The site on the Bacteroidota DNA mismatch repair protein MutS sets an acidic helix beside a strand in which lysines alternate with leucines. A nanobody approaching it faces both signs of charge, hydrophobic side chains and backbone polar groups within a small area. All structures and outcomes here were computed, so binding was predicted and never measured.

Target sequence: MAKLKLDLHEIFNKSKELERSLNEIFQEAIDCKIDTIEIIHGKGTGQLKKRVLRFLQQPDIKNKYHRIDKDSKNFGRLFVYFKF

Starting nanobody: QVQLQESGGGLVQAGGSLTLSCAVSGLTDSKNAMGWFRQAPGKEREFVAAIGPSGRNAYYTDSVKGRFTISRDNAKNTVFLQMNSLKPEDTAVYYCAAEDVYSVIGYASESNYDYWGQGTQVTVSS

Here is the predicted structure of the unmutated complex.
């Protein structure tokens, strides 16, 4: 199964780099018809996870994917699934 | 099995131009990020440029920005490095590399690249 991975664990300038990286990986998945994105946001304070989820809930983004999976066994990552 | 073959290396005068090519076989359809690295004599191998699976997103080390352009032709499974305004310090063996899983942020790290070519020599004379 084809997958893209976005590891946000060590981003220092999180606001600008986060938005850019998320838009870029969505663009790549759609352009290449890759059905899964793994987003590694880390466990920390949960602030990065919240920002990722906020991005995913934007109407223009939400209409592009099929569903998300918040990995119950690894709370530092989530998956985005597409249907092409 | 995955194979990467570089070509296009050679001797060129400072200020000149050269195009490197990397033919990729054994990888499935446009799902791999590709990179170019280089190693000068007596130095560690260093990141030069990387390109995402779609060809739309490209990244460069600072010393080559504005002079080098990475591109890809996914129909031909080929990656290119256009090198303009070459300097003697660009002299190195250039390696093509491929990621099995695209890491948007880790594009400059050798450890994220699973497959490597044999390298092609670029020599820039003063």
């Amino acid at each position: 199964m084809a997958k893209l991975k976005l590891d946000l664990h060590e981003i220092f300038n999180k606001s600008k780099e986060l938005e850019r990286s998320l838009n870029e990986i969505f663009q790549e998945a759609i352009d290449c018809k890759i059905d899964t994105i793994e987003i590694i946001h880390g466990k920390g304070t949960g602030q990065l996870k919240k920002r990722v989820l906020r991005f995913l809930q934007q109407p223009d983004i939400k209409n592009k994917y099929h569903r998300i999976d918040k990995d119950s066994k690894n709370f530092g990552r989530l998956f985005v699934y597409f249907k092409f | 099995q995955v194979q990467l073959q570089e070509s296009g290396g050679g001797l060129v005068q400072a200020g000149g131009s050269l195009t490197l090519s990397c033919a990729v076989s054994g990888l499935t359809d446009s799902k791999n990020a590709m990179g170019w690295f280089r190693q000068a004599p007596g130095k560690e191998r260093e990141f030069v440029a990387a390109i995402g699976p779609s060809g739309r997103n490209a990244y460069y080390t600072d010393s080559v920005k504005g002079r080098f352009t990475i591109s890809r032709d996914n129909a031909k499974n080929t990656v290119f490095l256009q090198m303009n305004s070459l300097k003697p310090e660009d002299t190195a063996v250039y390696y093509c590399a491929a990621e099995d899983v695209y890491s948007v942020i880790g594009y400059a790290s050798e450890s994220n690249y699973d497959y490597w070519g044999q390298g092609t020599q670029v020599t820039v004379s003063s």

Residues are numbered sequentially along each chain, without an antibody numbering scheme. Initially, the binder's CDR2 lay against the target helix from E24 to D31, CDR3 followed the strand around target K5, and CDR1 touched target A2 and I34. Each round edited the template, meaning the best design so far.

## Round 1

With K31F, R56S and S103E, the binder was predicted to end up binding worse. Binder K31 had packed against target A2 and I34, R56 had formed a salt bridge with target D31, and S103 had grazed target K5. The variant could not be placed confidently. Losing the salt bridge was one plausible cost among three simultaneous changes.

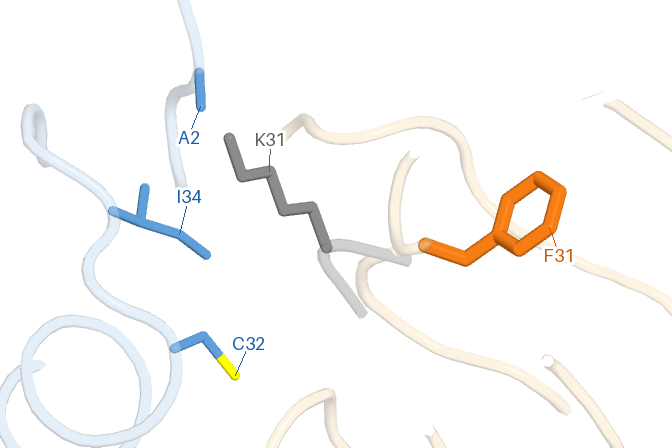
K31F is overlaid on the earlier pose near target A2, C32 and I34, with the old side chain gray, the new one orange and target residues blue. Here and below, any dashes link polar atoms that lie close in one sampled model; the description keeps to bonds found in a majority of the models.

## Round 2

With S54L, V101T and Y102F in place, predicted binding was weaker than for the template. Binder S54 had hydrogen-bonded to target E28, while V101 and Y102 had lain along the strand. Leucine has no hydroxyl to offer a carboxylate, but without a reliable pose this remained only a possible cause.

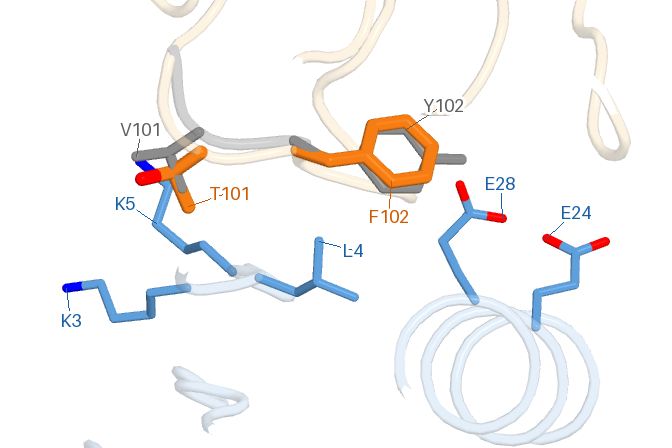
Y102F and V101T are shown with target K3, L4, K5 and E28.

## Round 3

Against the target, S30W, G52Y and S54Y made for a worse predicted binder. Binder S30 had made no lasting contact, whereas G52 and S54 had sat by target E28. Two new rings there may have crowded CDR2 against the helix, although the modelled complex was too uncertain to show it.

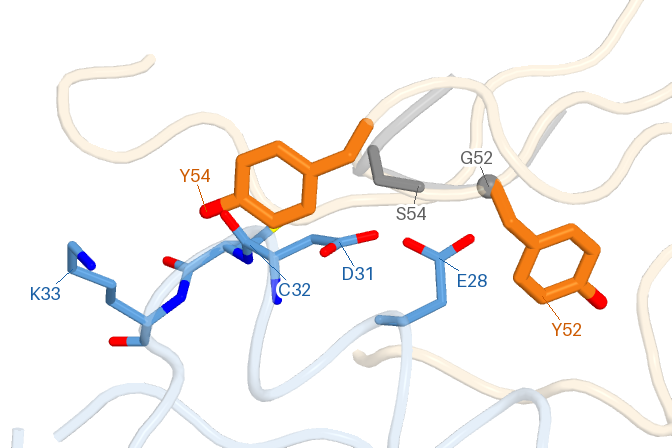
S54Y and G52Y are overlaid on the earlier pose beside target E28, D31 and C32.

## Round 4

The edits Y59F, Y102W and S103E lowered predicted binding and left the binder's placement uncertain. Y59F removed the hydroxyl that had bonded to target E24, Y102W enlarged a ring resting on target L4 and E28, and S103E added charge near target K5. Their effects could not be separated.

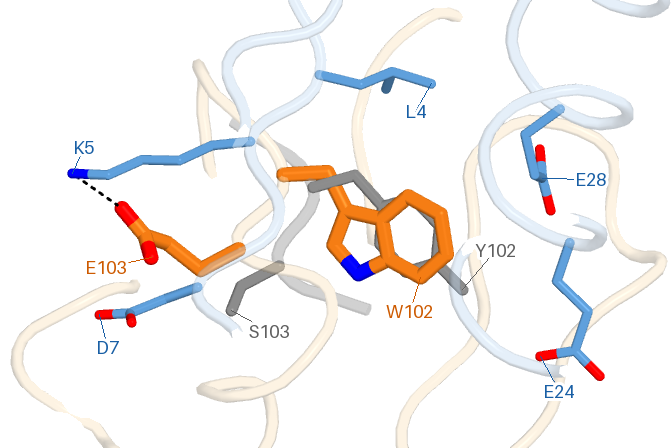
Y102W and S103E are shown with target L4, K5, D7 and E28.

## Round 5

With S30D and G52R, modelled binding was weaker than for the template. Binder G52 had only brushed target E28. Arginine could in principle pair with that glutamate, but no dependable pose emerged, perhaps because the position had little room.

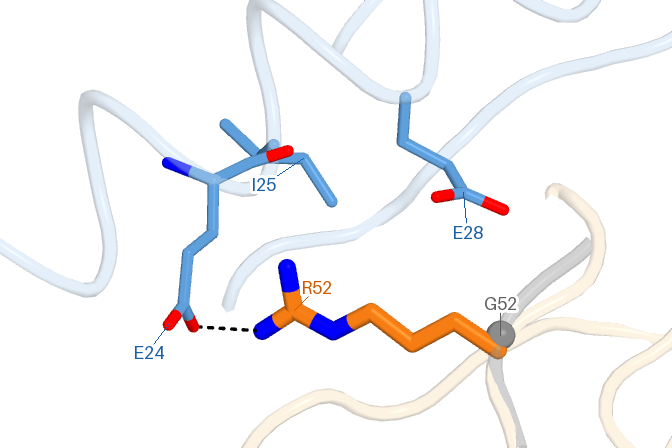
G52R is shown with target E24, I25 and E28.

## Round 6

P53N alone made for a worse predicted binder, with no well-defined complex. Binder P53 had packed against target E28. Because proline restricts the backbone, its replacement may have loosened CDR2 as well as removing a nonpolar contact.

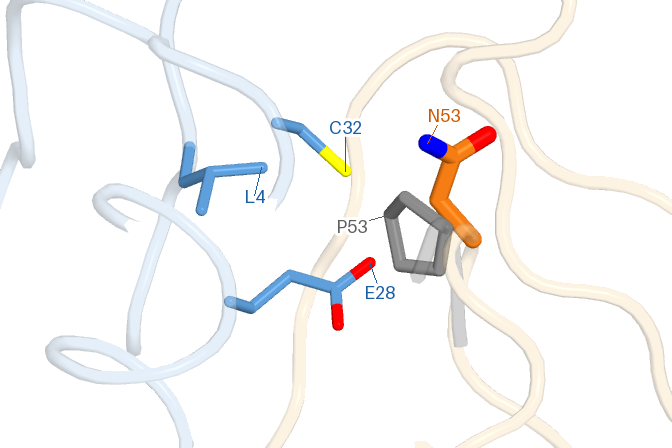
P53N is shown with target L4, E28 and C32.

## Round 7

After S54N and R56H, the binder was expected to bind worse. Binder S54 had bonded to target E28, and R56 had reached target Q27 and D31. Histidine is shorter than arginine and mostly neutral, so it probably could not sustain the salt bridge, although the new contacts were unresolved.

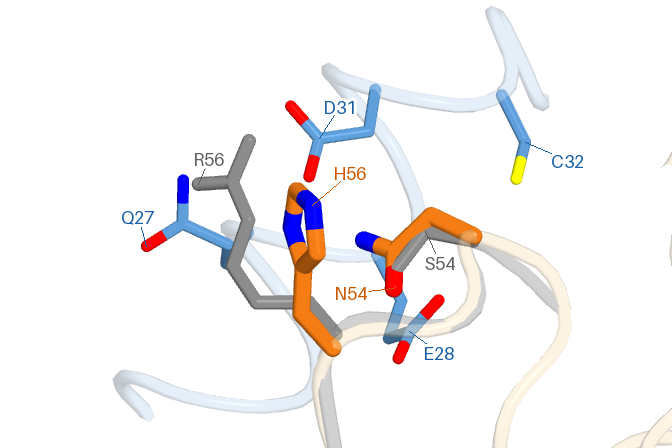
S54N and R56H are overlaid on the earlier pose beside target Q27, E28 and D31.

## Round 8

With I105V in place, predicted binding was about the same, and the template was retained. The binder's isoleucine had touched target L6, L8 and I11, while valine reached only I11. The two leucine contacts apparently contributed little.

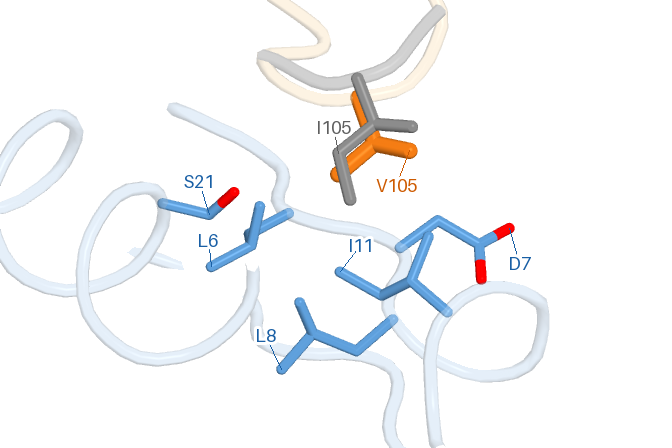
I105V is shown with target L6, L8 and I11.

## Round 9

S30T left the binder essentially unchanged in the prediction and was not carried forward. The CDR1 serine had no stable partner, and threonine merely grazed target C32, consistent with a position at the rim of the interface.

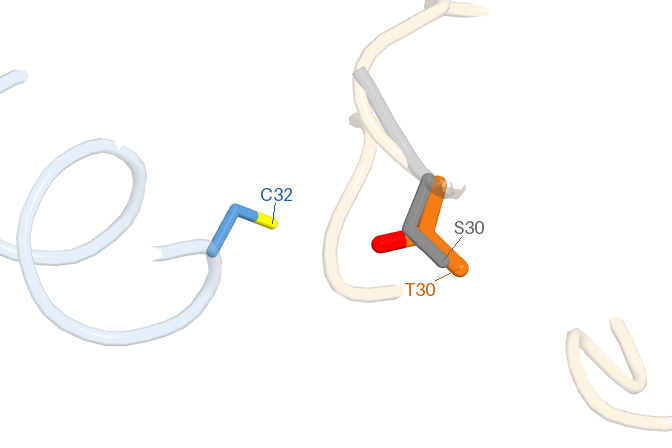
S30T is shown with target C32.

## Round 10

Given Y102G and I105Y, the binder was predicted to bind worse and could not be positioned reliably. Glycine removed the side chain that had covered target L4 and E28, and may have made CDR3 more flexible. Tyrosine added bulk near target L6, L8 and I11. Either could have been responsible.

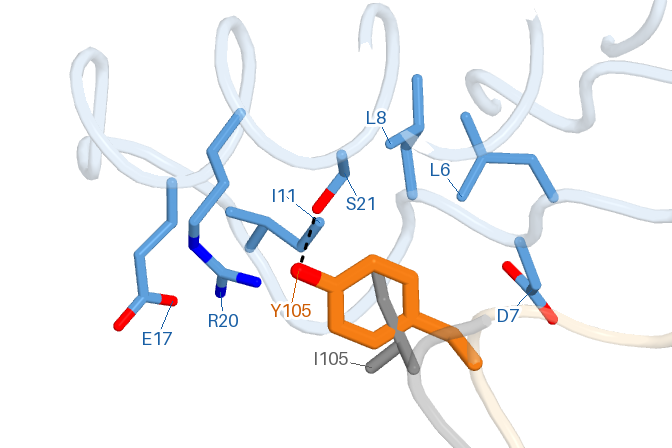
I105Y is shown with target L6, L8, I11 and S21.

## Round 11

With S54N, Y102H and S103D, computed binding was again weaker than for the template. These edits altered a hydrogen-bond partner of target E28, made the ring over target L4 more polar, and put an acid near target K5. No trustworthy pose was available to distinguish them.

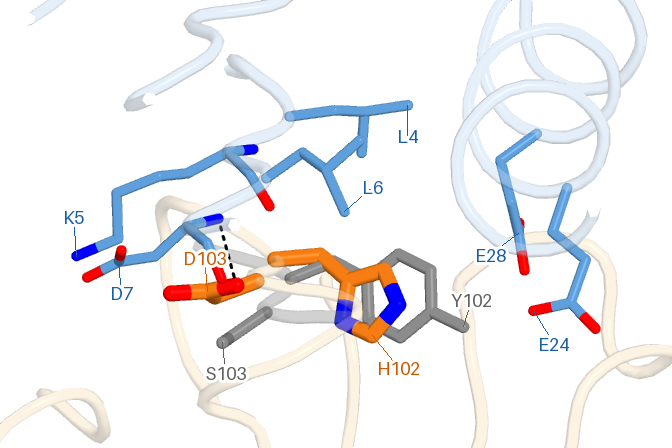
Y102H and S103D are shown with target L4, K5, D7 and E28.

## Round 12

Against the target, I105P and S109R made for a better predicted binder, which became the template. Binder P105 packed against target D7, E10 and I11, giving up L6 and L8. Where S109 had made no steady contact, R109 formed a salt bridge with target E10. Binder V104 also gained a backbone hydrogen bond to target K5. The added charge pair and a stiffer CDR3 may both have helped, but neither edit was tested alone.

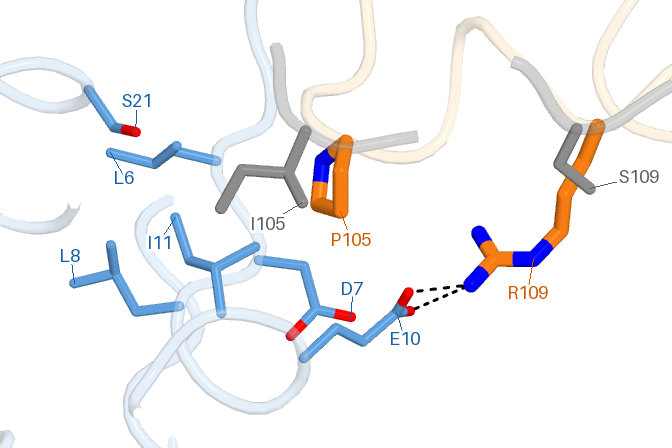
I105P and S109R are shown with target D7, E10 and I11.

## Round 13

With R56K, Y59D and Y102I, the binder was predicted to end up binding far worse, and its pose became uncertain. Lysine kept the charge that had paired with target D31 but lacked arginine's broad hydrogen-bonding group. Aspartate replaced a hydrogen-bond donor to target E24 with a like charge, a plausible source of repulsion. Isoleucine put a branched side chain where the ring had met target L4, I25 and E28.

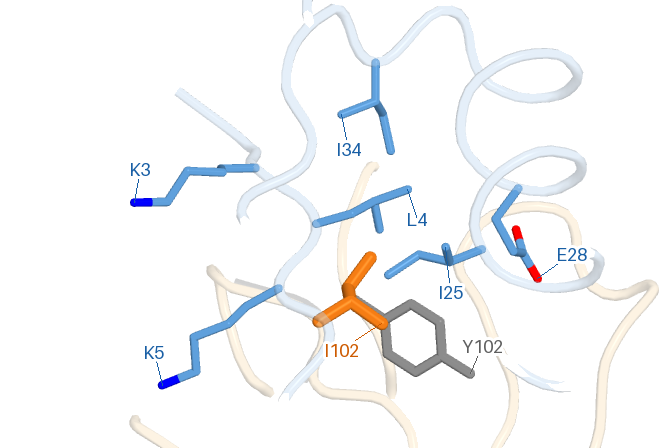
Y102I is shown with target L4, K5, I25 and E28.

## Round 14

With Y102L in place, predicted binding was stronger, and the edit was carried forward. The binder's leucine kept the backbone hydrogen bond to target K5 and the contact with E28, but lost L4 and I25. Binder N57 gained a hydrogen bond to the backbone of target E24. The ring was therefore dispensable, and the smaller side chain may have let CDR2 settle against the helix.

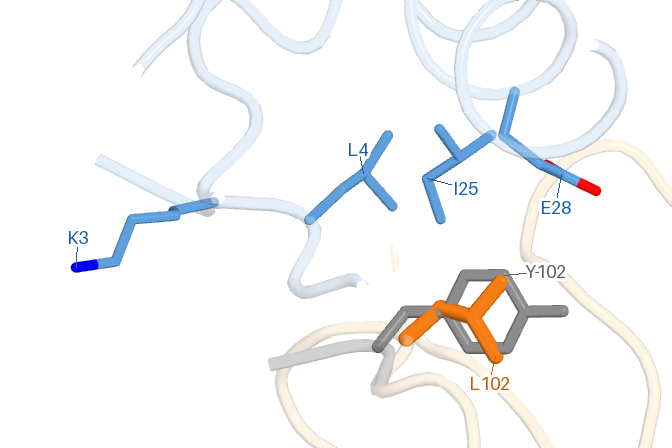
Y102L is shown with target L4, I25 and E28.

## Round 15

Together, E99T, D100T and S111E made for a better predicted binder and gave the next template. None of these CDR3 positions had held a steady contact, and T99 and E111 still did not. Binder T100 and L102, however, both gained backbone hydrogen bonds to target K3, extending the pairing along the strand. Threonine's preference for extended backbones could explain this, although no single edit could be credited.

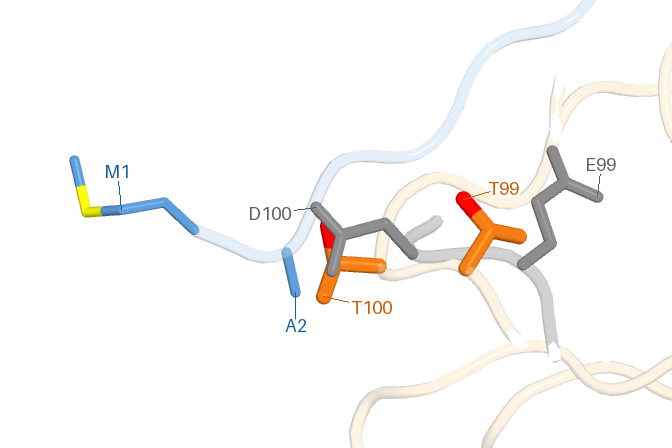
D100T and E99T are shown with target M1 and A2.

## Round 16

After K31W, the binder was expected to bind far worse. Binder K31 had packed against target A2 and I34 and hydrogen-bonded to the backbone of target K33, whereas tryptophan made no lasting contact. Binder T100 and V101 also lost hold of target K3, suggesting that the lysine helped to seat neighboring CDR3.

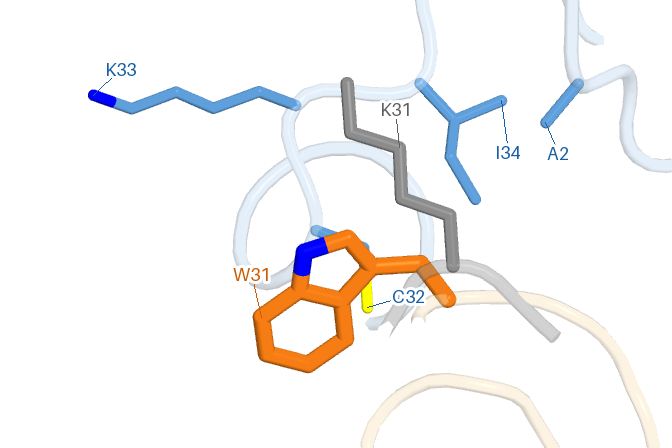
K31W is shown with target A2, K33 and I34.

## Round 17

With K31S and A33V in place, modelled binding was far weaker than for the template, and no clear pose emerged. Serine lacked the lysine's reach toward target A2 and K33. Binder A33 had no steady target contact, so any effect of valine may have been indirect.

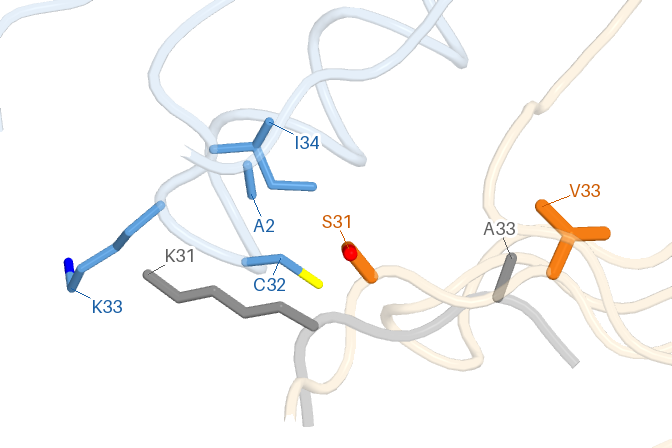
K31S and A33V are shown with target A2, K33 and I34.

## Round 18

G55K made for a far worse predicted binder. Neither residue at this CDR2 position held a target contact, and the small changes elsewhere, including binder P53 shifting from target I34 to E28, did not explain the drop. The loop may have needed a backbone conformation that glycine adopts more easily.

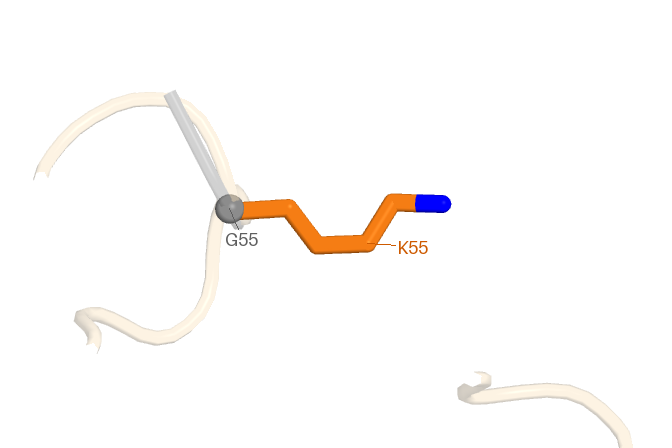
G55K is shown with no target residue close enough to be drawn.

## Round 19

With K31S alone, the binder was predicted to end up binding far worse, so A33V was not needed to explain the drop in round 17. Serine still touched target I34 but lost A2 and the K33 hydrogen bond. Binder T100, V101 and L102 all lost their contacts with target K3. Since both small and bulky replacements fared poorly, lysine's slender chain and terminal amine probably suited this position.

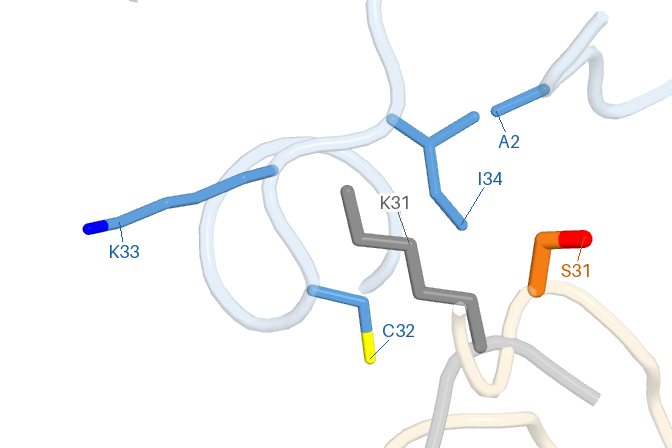
K31S is shown with target A2, K33 and I34.

## What the predictions favored

The best design came from round 15 and carried E99T, D100T, Y102L, I105P, S109R and S111E, all in CDR3. Its predicted binding was far better than that of the starting nanobody, and its interface was modelled with moderate confidence.

Final nanobody: QVQLQESGGGLVQAGGSLTLSCAVSGLTDSKNAMGWFRQAPGKEREFVAAIGPSGRNAYYTDSVKGRFTISRDNAKNTVFLQMNSLKPEDTAVYYCAATTVLSVPGYAREENYDYWGQGTQVTVSS

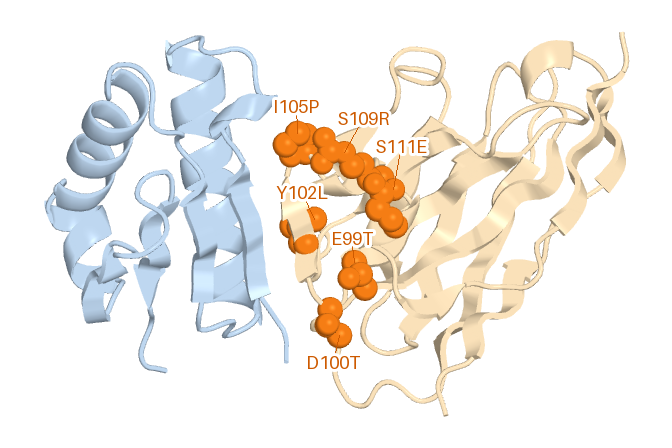
The whole final complex is shown with the target pale blue, the binder pale orange and the side chains that differ from the start as orange spheres.

The predictions favored a CDR3 that paired backbone to backbone with the target strand, through binder T100, L102 and V104 against target K3, K5 and D7. Leucine was preferred to tyrosine at binder position 102, and the combination of P105 against target I11 and R109 paired with target E10 suited the far end.

On the acidic helix, the favored designs kept hydrogen-bond donors and positive charge, with binder S54 and N57 at target E28 and R56 at target D31, although these residues were never varied singly. Single edits supported keeping lysine at binder position 31, proline at 53 and glycine at 55, and argued against replacing them. Large side chains at binder positions 52 and 54 and acids at 59 and 103 also appeared best avoided, with less certainty because they were tested only in combinations.